Interviewer: How does an antibody grip a protein face where oily side chains sit beside acidic residues and exposed backbone? Our target is a cytoplasmic protein from Gammaproteobacteria.

Target sequence: MLNKLLNSFTSDFTMITMTGQSVTLSQVKMMFSQNIGTRAGLKIEIDECEVITSNEEEVVLRYREKQTQNGNSHCRWSVVIISFSDGHPRWRYLHETAISA

Starting antibody Fv: VH: EVQLQESGPSLVKPSQTLSLTCSVTGDSVSSKGLSWIRKFPGNKLEYMGYISKDGNPYYHPSLKSRISITRDTSKNQHYLQLSSVTTEDTATYYCANRSFRYWGEGTLVTVSA VL: DIVLTQSPATLSVTPGDSVSLSCRASQSVIPLLHWYQQKSHESPRLLIKYATESLSGIPSRFSGSGSGTDFTLSINSVETEDFGMYFCQQLGDTSYTFGGGTKLEIK

Backbone model:
């Protein structure tokens, strides 16, 4: 989930979830607030990182993420846009795709 | 080609304010913001802070009470002020662009009585 | 702040040797990590951005790898011009922390 690597977002942040839902920043913040406490024991591992493209203001990254909690695990691909335009690294876009078994 | 050059006094006494200028050429508007970094004796680098293209500064918390980063867009210059200096502020001071691709040559500032 | 630990602190080699320099982050920075070279009396020179991307004009003997917390700068067949300091920098949070550096010196 979004708060595992960075804890700030651009005001125009949007996300596509693993189920194909398009959500805005306010919806993502609501999801985080509703899920406080459900993340106990969650472990996140990142690999297969690749820079797709970058310029002076932004970088587009792809990576694979494995989440493990209470003996259950799942993997996803993520594409993220990180903005540096105000001098701080901020999530601008996240697109997740479930890796099925 | 973007070029950056630091200037200012090489010697500052304890308790005084260190003042440096970064002059930017090859980018006619200074439009991208600029960072200040320093390197201590012993080869340790410290990120000091940043000023955005809109003039909004960010300061590393360890320096926040003593640091000021400003600019003058008409002169294409950026300024660093560090107040109440001690000998621990002796370092080579650099300015760098947003992507850290372009750095100034650096200027050694010695704080000594 | 995210702490970066570089190892070894000093690496003594003969020209022609191949070397690997390590940078380990206290928490994941994805690949938001830069590598720099700094020779005596010079400013830092950005070699590798975002862990793996070489800047134009950087010799192909320099390469970067790693993600998450463990990053490596590799120099294949070190040349005499390569001796100096090497630093990593994380861009994963606003502190933009640098590692303590590795000195590459002639044996």
């Amino acid at each position: 989930m979004l708060n595992k690597l960075l804890n700030s977002f651009t005001s125009d942040f949007t996300m596509i979830t693993m189920t194909g839902q398009s959500v805005t920043l306010s919806q993502v913040k609501m999801m985080f607030s509703q899920n406080i406490g459900t993340r106990a024991g969650l472990k996140i591992e990142i690999d297969e990182c690749e820079v797709i493209t970058s310029n002076e203001e932004e970088v587009v990254l792809r990576y694979r993420e494995k989440q493990t909690q209470n003996g259950n695990s799942h993997c996803r691909w993520s594409v993220v846009i990180i903005s540096f335009s105000d001098g701080h690294p901020r999530w601008r876009y996240l697109h997740e795709t479930a890796i099925s078994a | 080609e973007v070029q950056l050059q630091e200037s200012g006094p090489s010697l500052v006494k304890p308790s005084q304010t260190l003042s440096l200028t970064c002059s930017v050429t090859g980018d006619s508007v200074s439009s991208k913001g600029l960072s200040w970094i320093r390197k201590f004796p012993g080869n340790k680098l410290e990120y000091m802070g940043y000023i955005s293209k809109d003039g909004n500064p960010y300061y590393h918390p360890s320096l926040k009470s003593r640091i000021s980063i400003t600019r003058d867009t008409s002169k294409n210059q950026h300024y660093l002020q560090l107040s109440s200096v001690t000998t621990e502020d002796t370092a080579t001071y650099y300015c760098a662009n947003r992507s850290f691709r372009y750095w100034g040559e650096g200027t050694l500032v010695t704080v000594s009585a | 702040d995210i702490v970066l630990t570089q190892s070894p602190a000093t690496l003594s080699v003969t020209p022609g040797d191949s070397v690997s320099l390590s940078c380990r982050a206290s928490q994941s920075v994805i690949p938001l990590l830069h590598w720099y070279q700094q020779k005596s009396h010079e400013s830092p020179r950005l070699l590798i951005k975002y862990a793996t991307e070489s800047l134009s004009g950087i010799p192909s003997r320099f390469s970067g790898s790693g993600s998450g917390t463990d990053f490596t700068l590799s120099i294949n067949s070190v040349e005499t011009e390569d001796f100096g300091m090497y630093f990593c920098q994380q861009l994963g949070d606003t502190s933009y922390t640098f590692g303590g550096g590795t000195k590459l010196e002639i044996k």

Designer: It has to cover the nonpolar parts while finding partners for polar groups it buries. All structures and outcomes here are computed, with each change's effect inferred from a modelled interface rather than measured. Numbering runs sequentially along each chain. Antibody residues are marked heavy or light; all others are the target's.

Interviewer: Take light Lys49Asn with light Tyr96Ile. The lysine grazes Ser54; the tyrosine lies against Pro89 and hydrogen-bonds to the Gly87 backbone. A stronger or weaker candidate?

Designer: Weaker, the predictions suggest. The asparagine finds no lasting partner, and the isoleucine only brushes Gly87. Losing the tyrosine's reach and hydroxyl plausibly contributes.

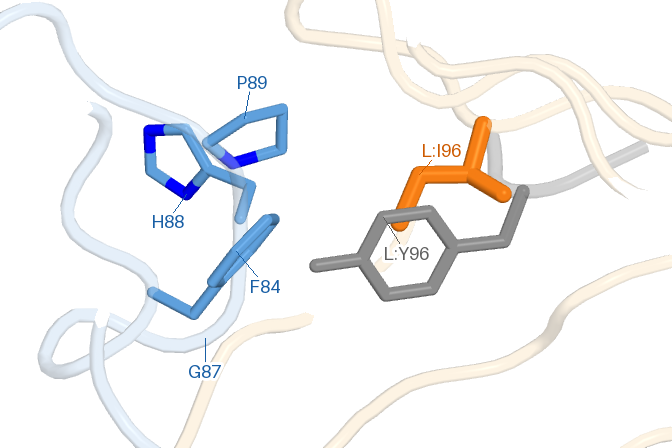
Light Tyr96Ile near target Gly87 and Pro89, with old side chains gray, new ones orange and target residues blue. Throughout, dashed lines are the polar contacts of just the one model drawn; the discussion ignores those that don't recur across predictions.

Interviewer: Consider heavy Tyr50Glu and Arg98His with light Tyr50Thr and Asp93Glu. Originally these meet, respectively, Asp86 and Gly87; Ser85; Val51, Ser54, Val59 and Phe84; and, faintly, Pro89. Would they raise or lower binding?

Designer: Lower it, the model predicts. The pose shifts. Heavy Glu50 hydrogen-bonds to His88, but light Thr50 retains only Val59, and the bond to Gly87 disappears. New polar contacts apparently cannot compensate.

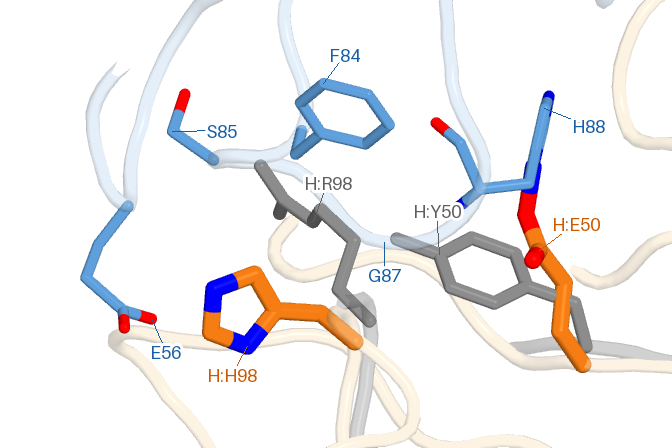
Heavy Tyr50Glu and Arg98His near target Ser85, Gly87 and His88, with the old binder overlaid on the new pose.

Interviewer: Say we introduce heavy Ser99Gln with light Ile30Arg, Pro31Asn and Leu91Val. The serine bonds to Glu56, the isoleucine meets Leu5, Tyr63 and Trp91, the proline Cys49 and Leu61, and the leucine Phe84. Gain or loss?

Designer: A large predicted loss. No reliable arrangement emerges, so contacts cannot explain it. Polar groups may suit that oily patch poorly.

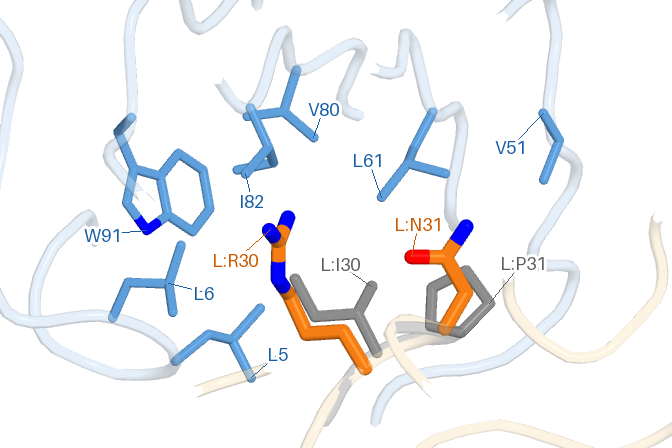
Light Ile30Arg and Pro31Asn overlaid on the earlier pose near target Leu5, Leu61 and Trp91.

Interviewer: Will light Ser28Glu, Glu53Phe, Asp93Phe and Tyr96Trp engage the target more strongly? The first three originally skim Leu5, touch Val51 and skim Pro89; the tyrosine holds Gly87.

Designer: No, far less strongly in the model. Light Phe93 reaches Ile82 and Trp91, among others, but the Gly87 bond goes, as does light Leu91's contact with Phe84. Added bulk may displace existing contacts.

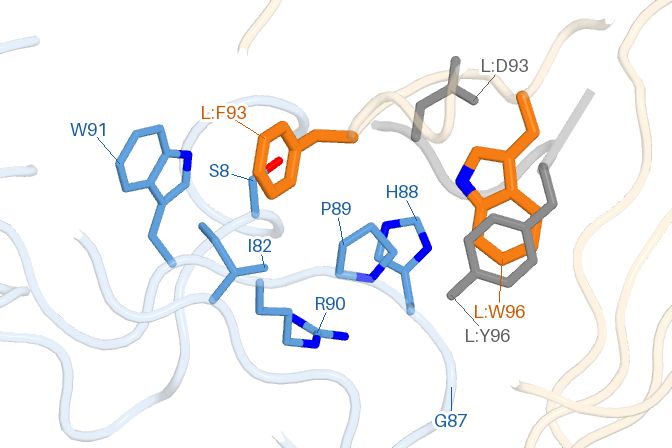
Light Asp93Phe and Tyr96Trp near target Ile82, His88, Pro89 and Trp91.

Interviewer: Pair light Ile30Arg, at the Trp91 patch, with light Leu32Tyr, whose leucine rests against Ile82 and Phe84. Stronger or weaker?

Designer: Predicted to be much weaker, with no dependable placement. Burying charge or crowding Phe84 could each be responsible.

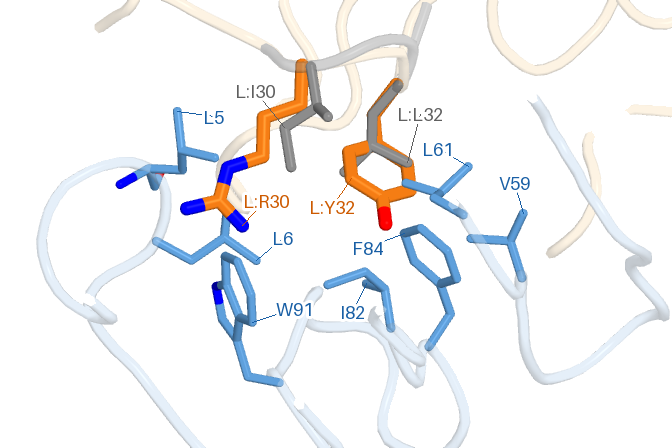
Light Leu32Tyr and Ile30Arg overlaid on the earlier pose near target Ile82, Phe84 and Trp91.

Interviewer: What about light Ile30Arg, Pro31Leu, Leu91Phe and Tyr96Lys, replacing partners of Trp91, Leu61, Phe84 and Gly87? Does binding rise or fall?

Designer: It is expected to fall sharply. Light Leu31 keeps Cys49 and Leu61 and adds Glu50, but the other three barely reach the target. Long charged chains seem poor substitutes for fitted nonpolar surfaces.

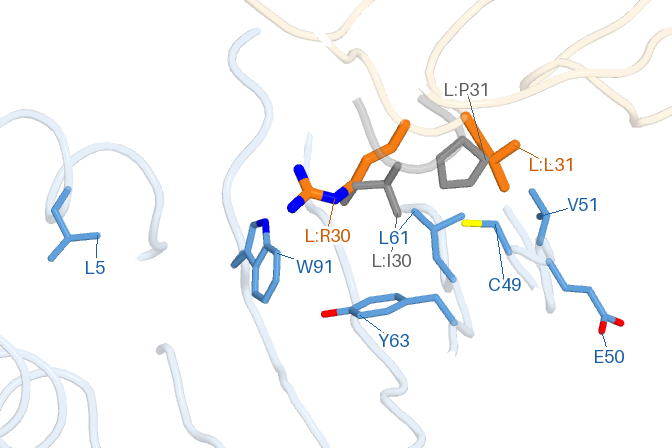
Light Pro31Leu and Ile30Arg near target Cys49, Leu61 and Trp91.

Interviewer: Suppose we make light Tyr50Leu and Thr94Leu. The tyrosine spans Val51, Ser54, Val59 and Phe84; the threonine touches His88. Gain or loss?

Designer: A large computed loss, without a trustworthy complex to inspect. Leucine is oily too, but may lack the ring's breadth.

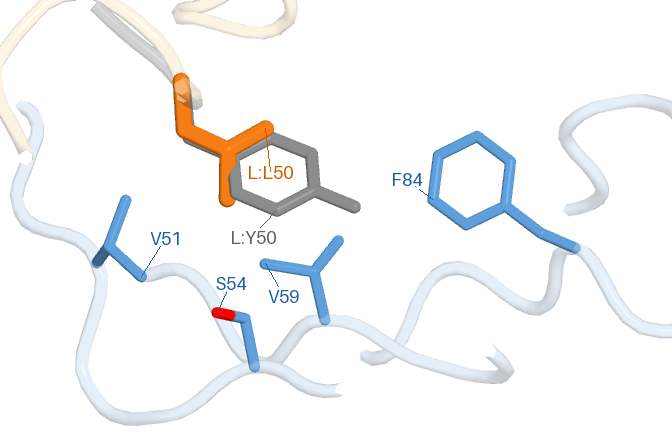
Light Tyr50Leu near target Val51, Ser54, Val59 and Phe84.

Interviewer: Will heavy Tyr50Phe with light Pro31Phe, Thr52Ser and Tyr96Trp bind more strongly? The original residues meet Asp86 and Gly87; Cys49 and Leu61; Val51, faintly; and Gly87 and Pro89.

Designer: No, less strongly, as predicted. Heavy Phe50 keeps its contacts and light Trp96 preserves the Gly87 bond. However, light Phe31 trades Leu61 for Ile46, and light Ile30 loses Tyr63, suggesting crowding.

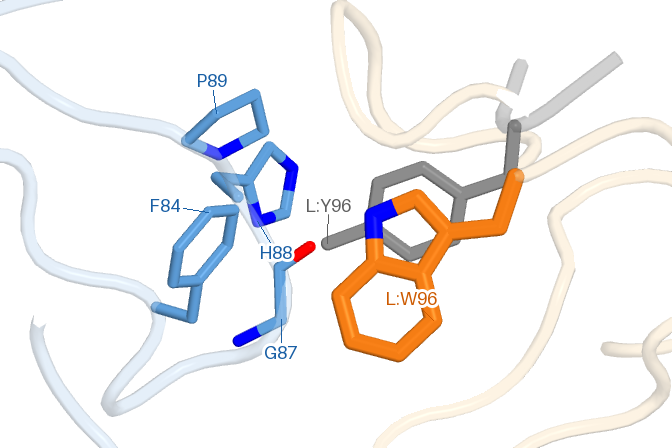
Light Tyr96Trp near target Phe84, Gly87, His88 and Pro89.

Interviewer: Light Tyr50Pro and Tyr96Val replace the rings over Val59 and Pro89. A stronger or weaker candidate?

Designer: Far weaker, by prediction, and the model settles on no convincing fit. Two small side chains probably cannot cover what the rings did.

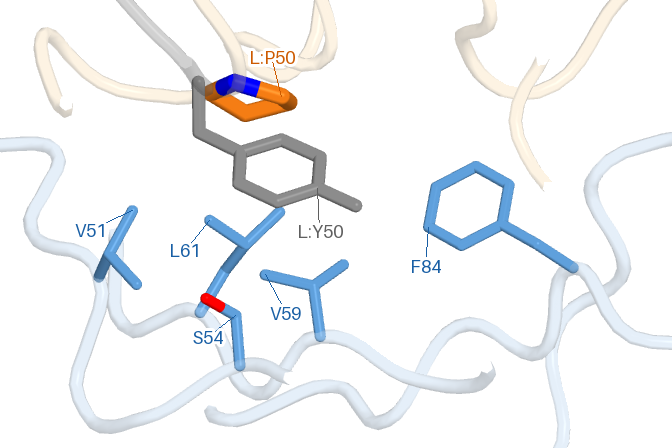
Light Tyr50Pro near target Val51, Val59 and Phe84.

Interviewer: Heavy Tyr58Gln replaces a ring against His88, and light Pro31Ala a residue against Cys49 and Leu61. Would that raise or lower binding?

Designer: Raise it, the model predicts, and this variant becomes the current lead. The glutamine just grazes His88, while the alanine keeps Leu61. Heavy Arg98 moves its backbone hydrogen bond from Ser85 to Glu56, and light Glu53 bonds to Ser54. Smaller residues may let the antibody settle better, though neither earns separate credit.

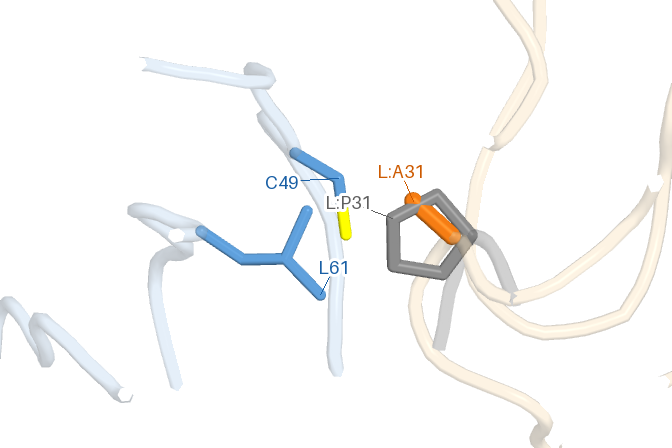
Light Pro31Ala near target Cys49 and Leu61.

Interviewer: To that lead, add heavy Ser31Asn and Gly33Pro with light Ser54Arg and Thr94Arg. Only the threonine has a steady partner, His88. Gain or loss?

Designer: A predicted gain, so all four carry forward in the current lead. Heavy Pro33 rests against Asp86 and Gly87, while light Arg94 and heavy Tyr50 both hydrogen-bond to His88. The other two replacements make no lasting contact. Enclosing this loop may outweigh a lost salt bridge to Glu57 and heavy Asp54's proximity to the similarly charged Asp86.

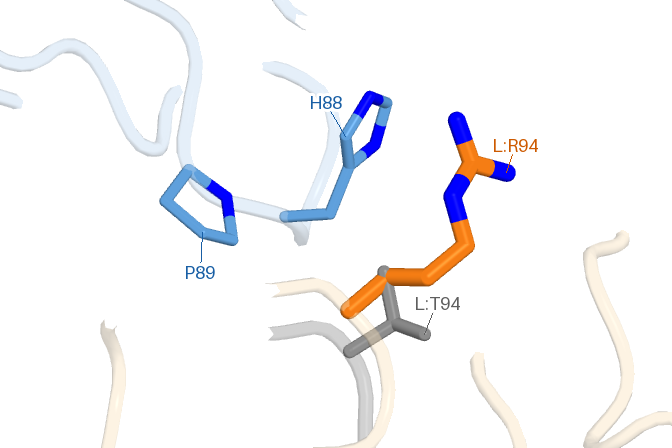
Light Thr94Arg near target His88 and Pro89.

Interviewer: Will light Ala31Phe and Glu53Trp strengthen engagement? In the current lead, those positions touch Cys49 and Val51.

Designer: No, the modelled binding is far weaker. The phenylalanine adds Ile46, Asp47 and Tyr63, and the tryptophan keeps Val51, but heavy Tyr50 lets go of His88. Bulk here may tilt the antibody off that loop.

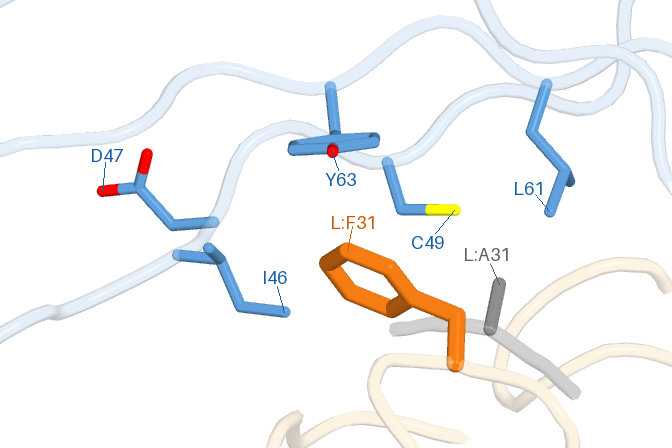
Light Ala31Phe near target Ile46, Asp47, Cys49 and Tyr63.

Interviewer: Consider light Ile30Val, Tyr50Arg, Gly92Asn and Asp93Tyr. The isoleucine meets Tyr63 and Trp91, the tyrosine Ser54, Val59 and Phe84, and the other two skim Pro89. Stronger or weaker?

Designer: Much weaker, the predictions indicate. Light Asn92 bonds to Asn7 and Trp91, and the arginine to Ser54. Yet the valine misses Trp91, and light Arg50 and Leu91 both miss Phe84. That lost aromatic contact may matter more.

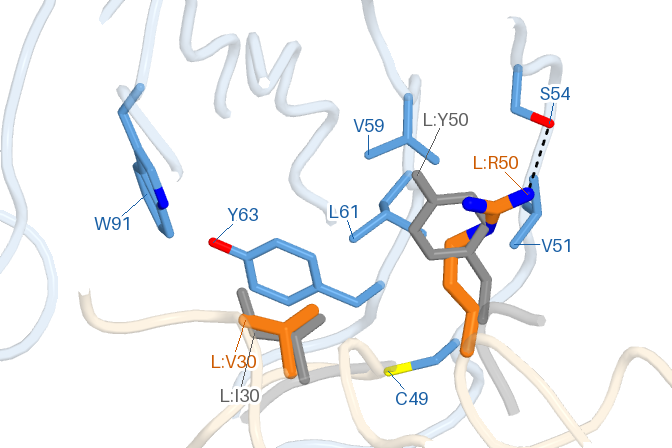
Light Ile30Val and Tyr50Arg near target Ser54, Val59, Tyr63 and Trp91.

Interviewer: Take heavy Ser30Thr, Pro33Gly and Arg98Gly with light Ile30Leu. The serine has no partner, the proline meets Asp86 and Gly87, the arginine Glu56 and Phe84, and the isoleucine Tyr63 and Trp91. Higher or lower binding?

Designer: Neither; predicted binding hardly changes, and the current lead stays. Both glycines lose contact, but the leucine meets Ile46, Leu61 and Tyr63, while heavy Tyr47 and Tyr50 bond to the Gly87 and Ser85 backbone. These may offset the losses.

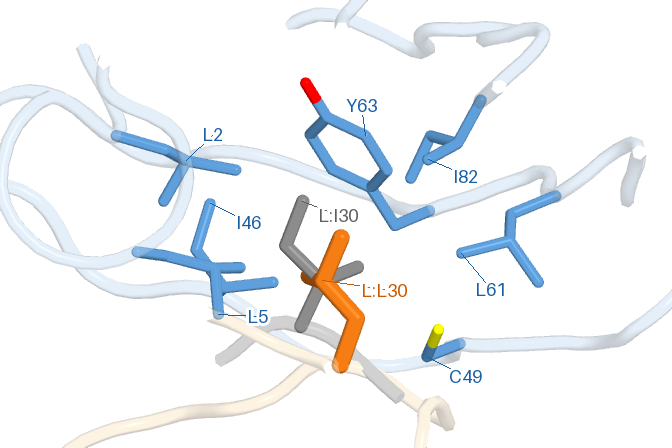
Light Ile30Leu near target Ile46, Leu61 and Tyr63.

Interviewer: Say we make light Lys49His and Asp93Ile, at positions grazing Ser54 and Pro89. Gain or loss?

Designer: No real predicted change, so the current lead stands. Both new residues remain peripheral, which probably explains the tolerance.

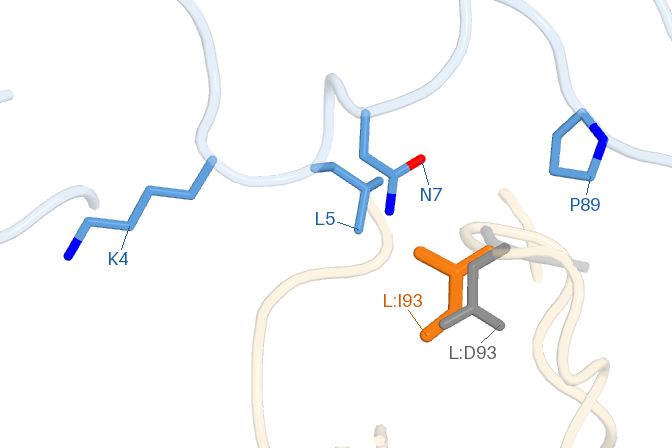
Light Asp93Ile near target Leu5 and Pro89.

Interviewer: Will light Val29Tyr and Arg94Val engage more strongly? The valine has no steady contact; the arginine bonds to His88.

Designer: No, far less strongly in the model. The tyrosine only brushes Ile46. Light Val94 touches His88 but cannot hydrogen-bond through its side chain, and light Tyr96 loses His88 too. That may loosen the loop, though the new ring could also disturb its own surroundings.

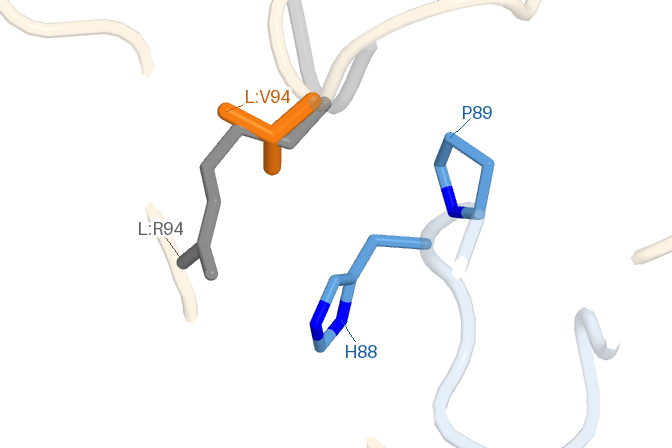
Light Arg94Val near target His88 and Pro89.

Interviewer: Which design comes out best?

Designer: The one carrying heavy Ser31Asn, Gly33Pro and Tyr58Gln with light Pro31Ala, Ser54Arg and Thr94Arg. Its interface is confidently modelled, and its predicted binding is far better than the start's.

Its sequence: VH: EVQLQESGPSLVKPSQTLSLTCSVTGDSVSNKPLSWIRKFPGNKLEYMGYISKDGNPQYHPSLKSRISITRDTSKNQHYLQLSSVTTEDTATYYCANRSFRYWGEGTLVTVSA VL: DIVLTQSPATLSVTPGDSVSLSCRASQSVIALLHWYQQKSHESPRLLIKYATERLSGIPSRFSGSGSGTDFTLSINSVETEDFGMYFCQQLGDRSYTFGGGTKLEIK

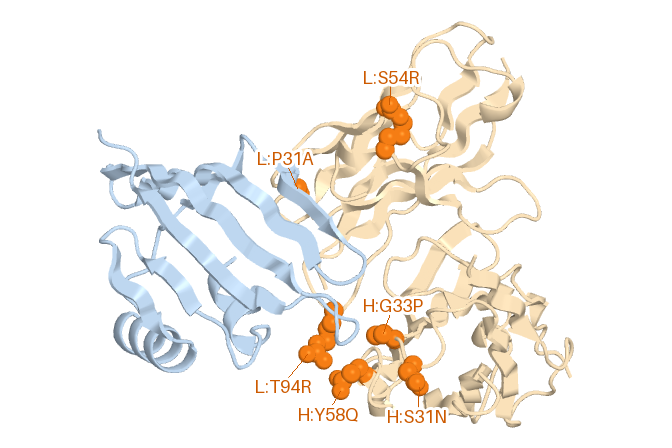
The whole final complex, with the target pale blue, the binder pale orange and changed side chains as orange spheres.

Interviewer: So what does this target want?

Designer: The predictions favor nonpolar cover over its strands and hydrogen bonds to its loops. That means isoleucine or leucine at light 30 by Tyr63, a small residue at light 31, leucines at light 32 and 91 by Leu61 and Phe84, and light Tyr50 across Val59 and Phe84. At the loop, they favor light Tyr96 bonding to Gly87, with light Arg94 and heavy Tyr50 holding His88. Heavy Pro33 and Arg98 contribute contacts but appear replaceable.

They disfavor charge at light 30, bulk at light 31, rings at light 93, and giving up either light tyrosine at 50 or 96. Because the replacements all came in groups, these preferences remain inferences.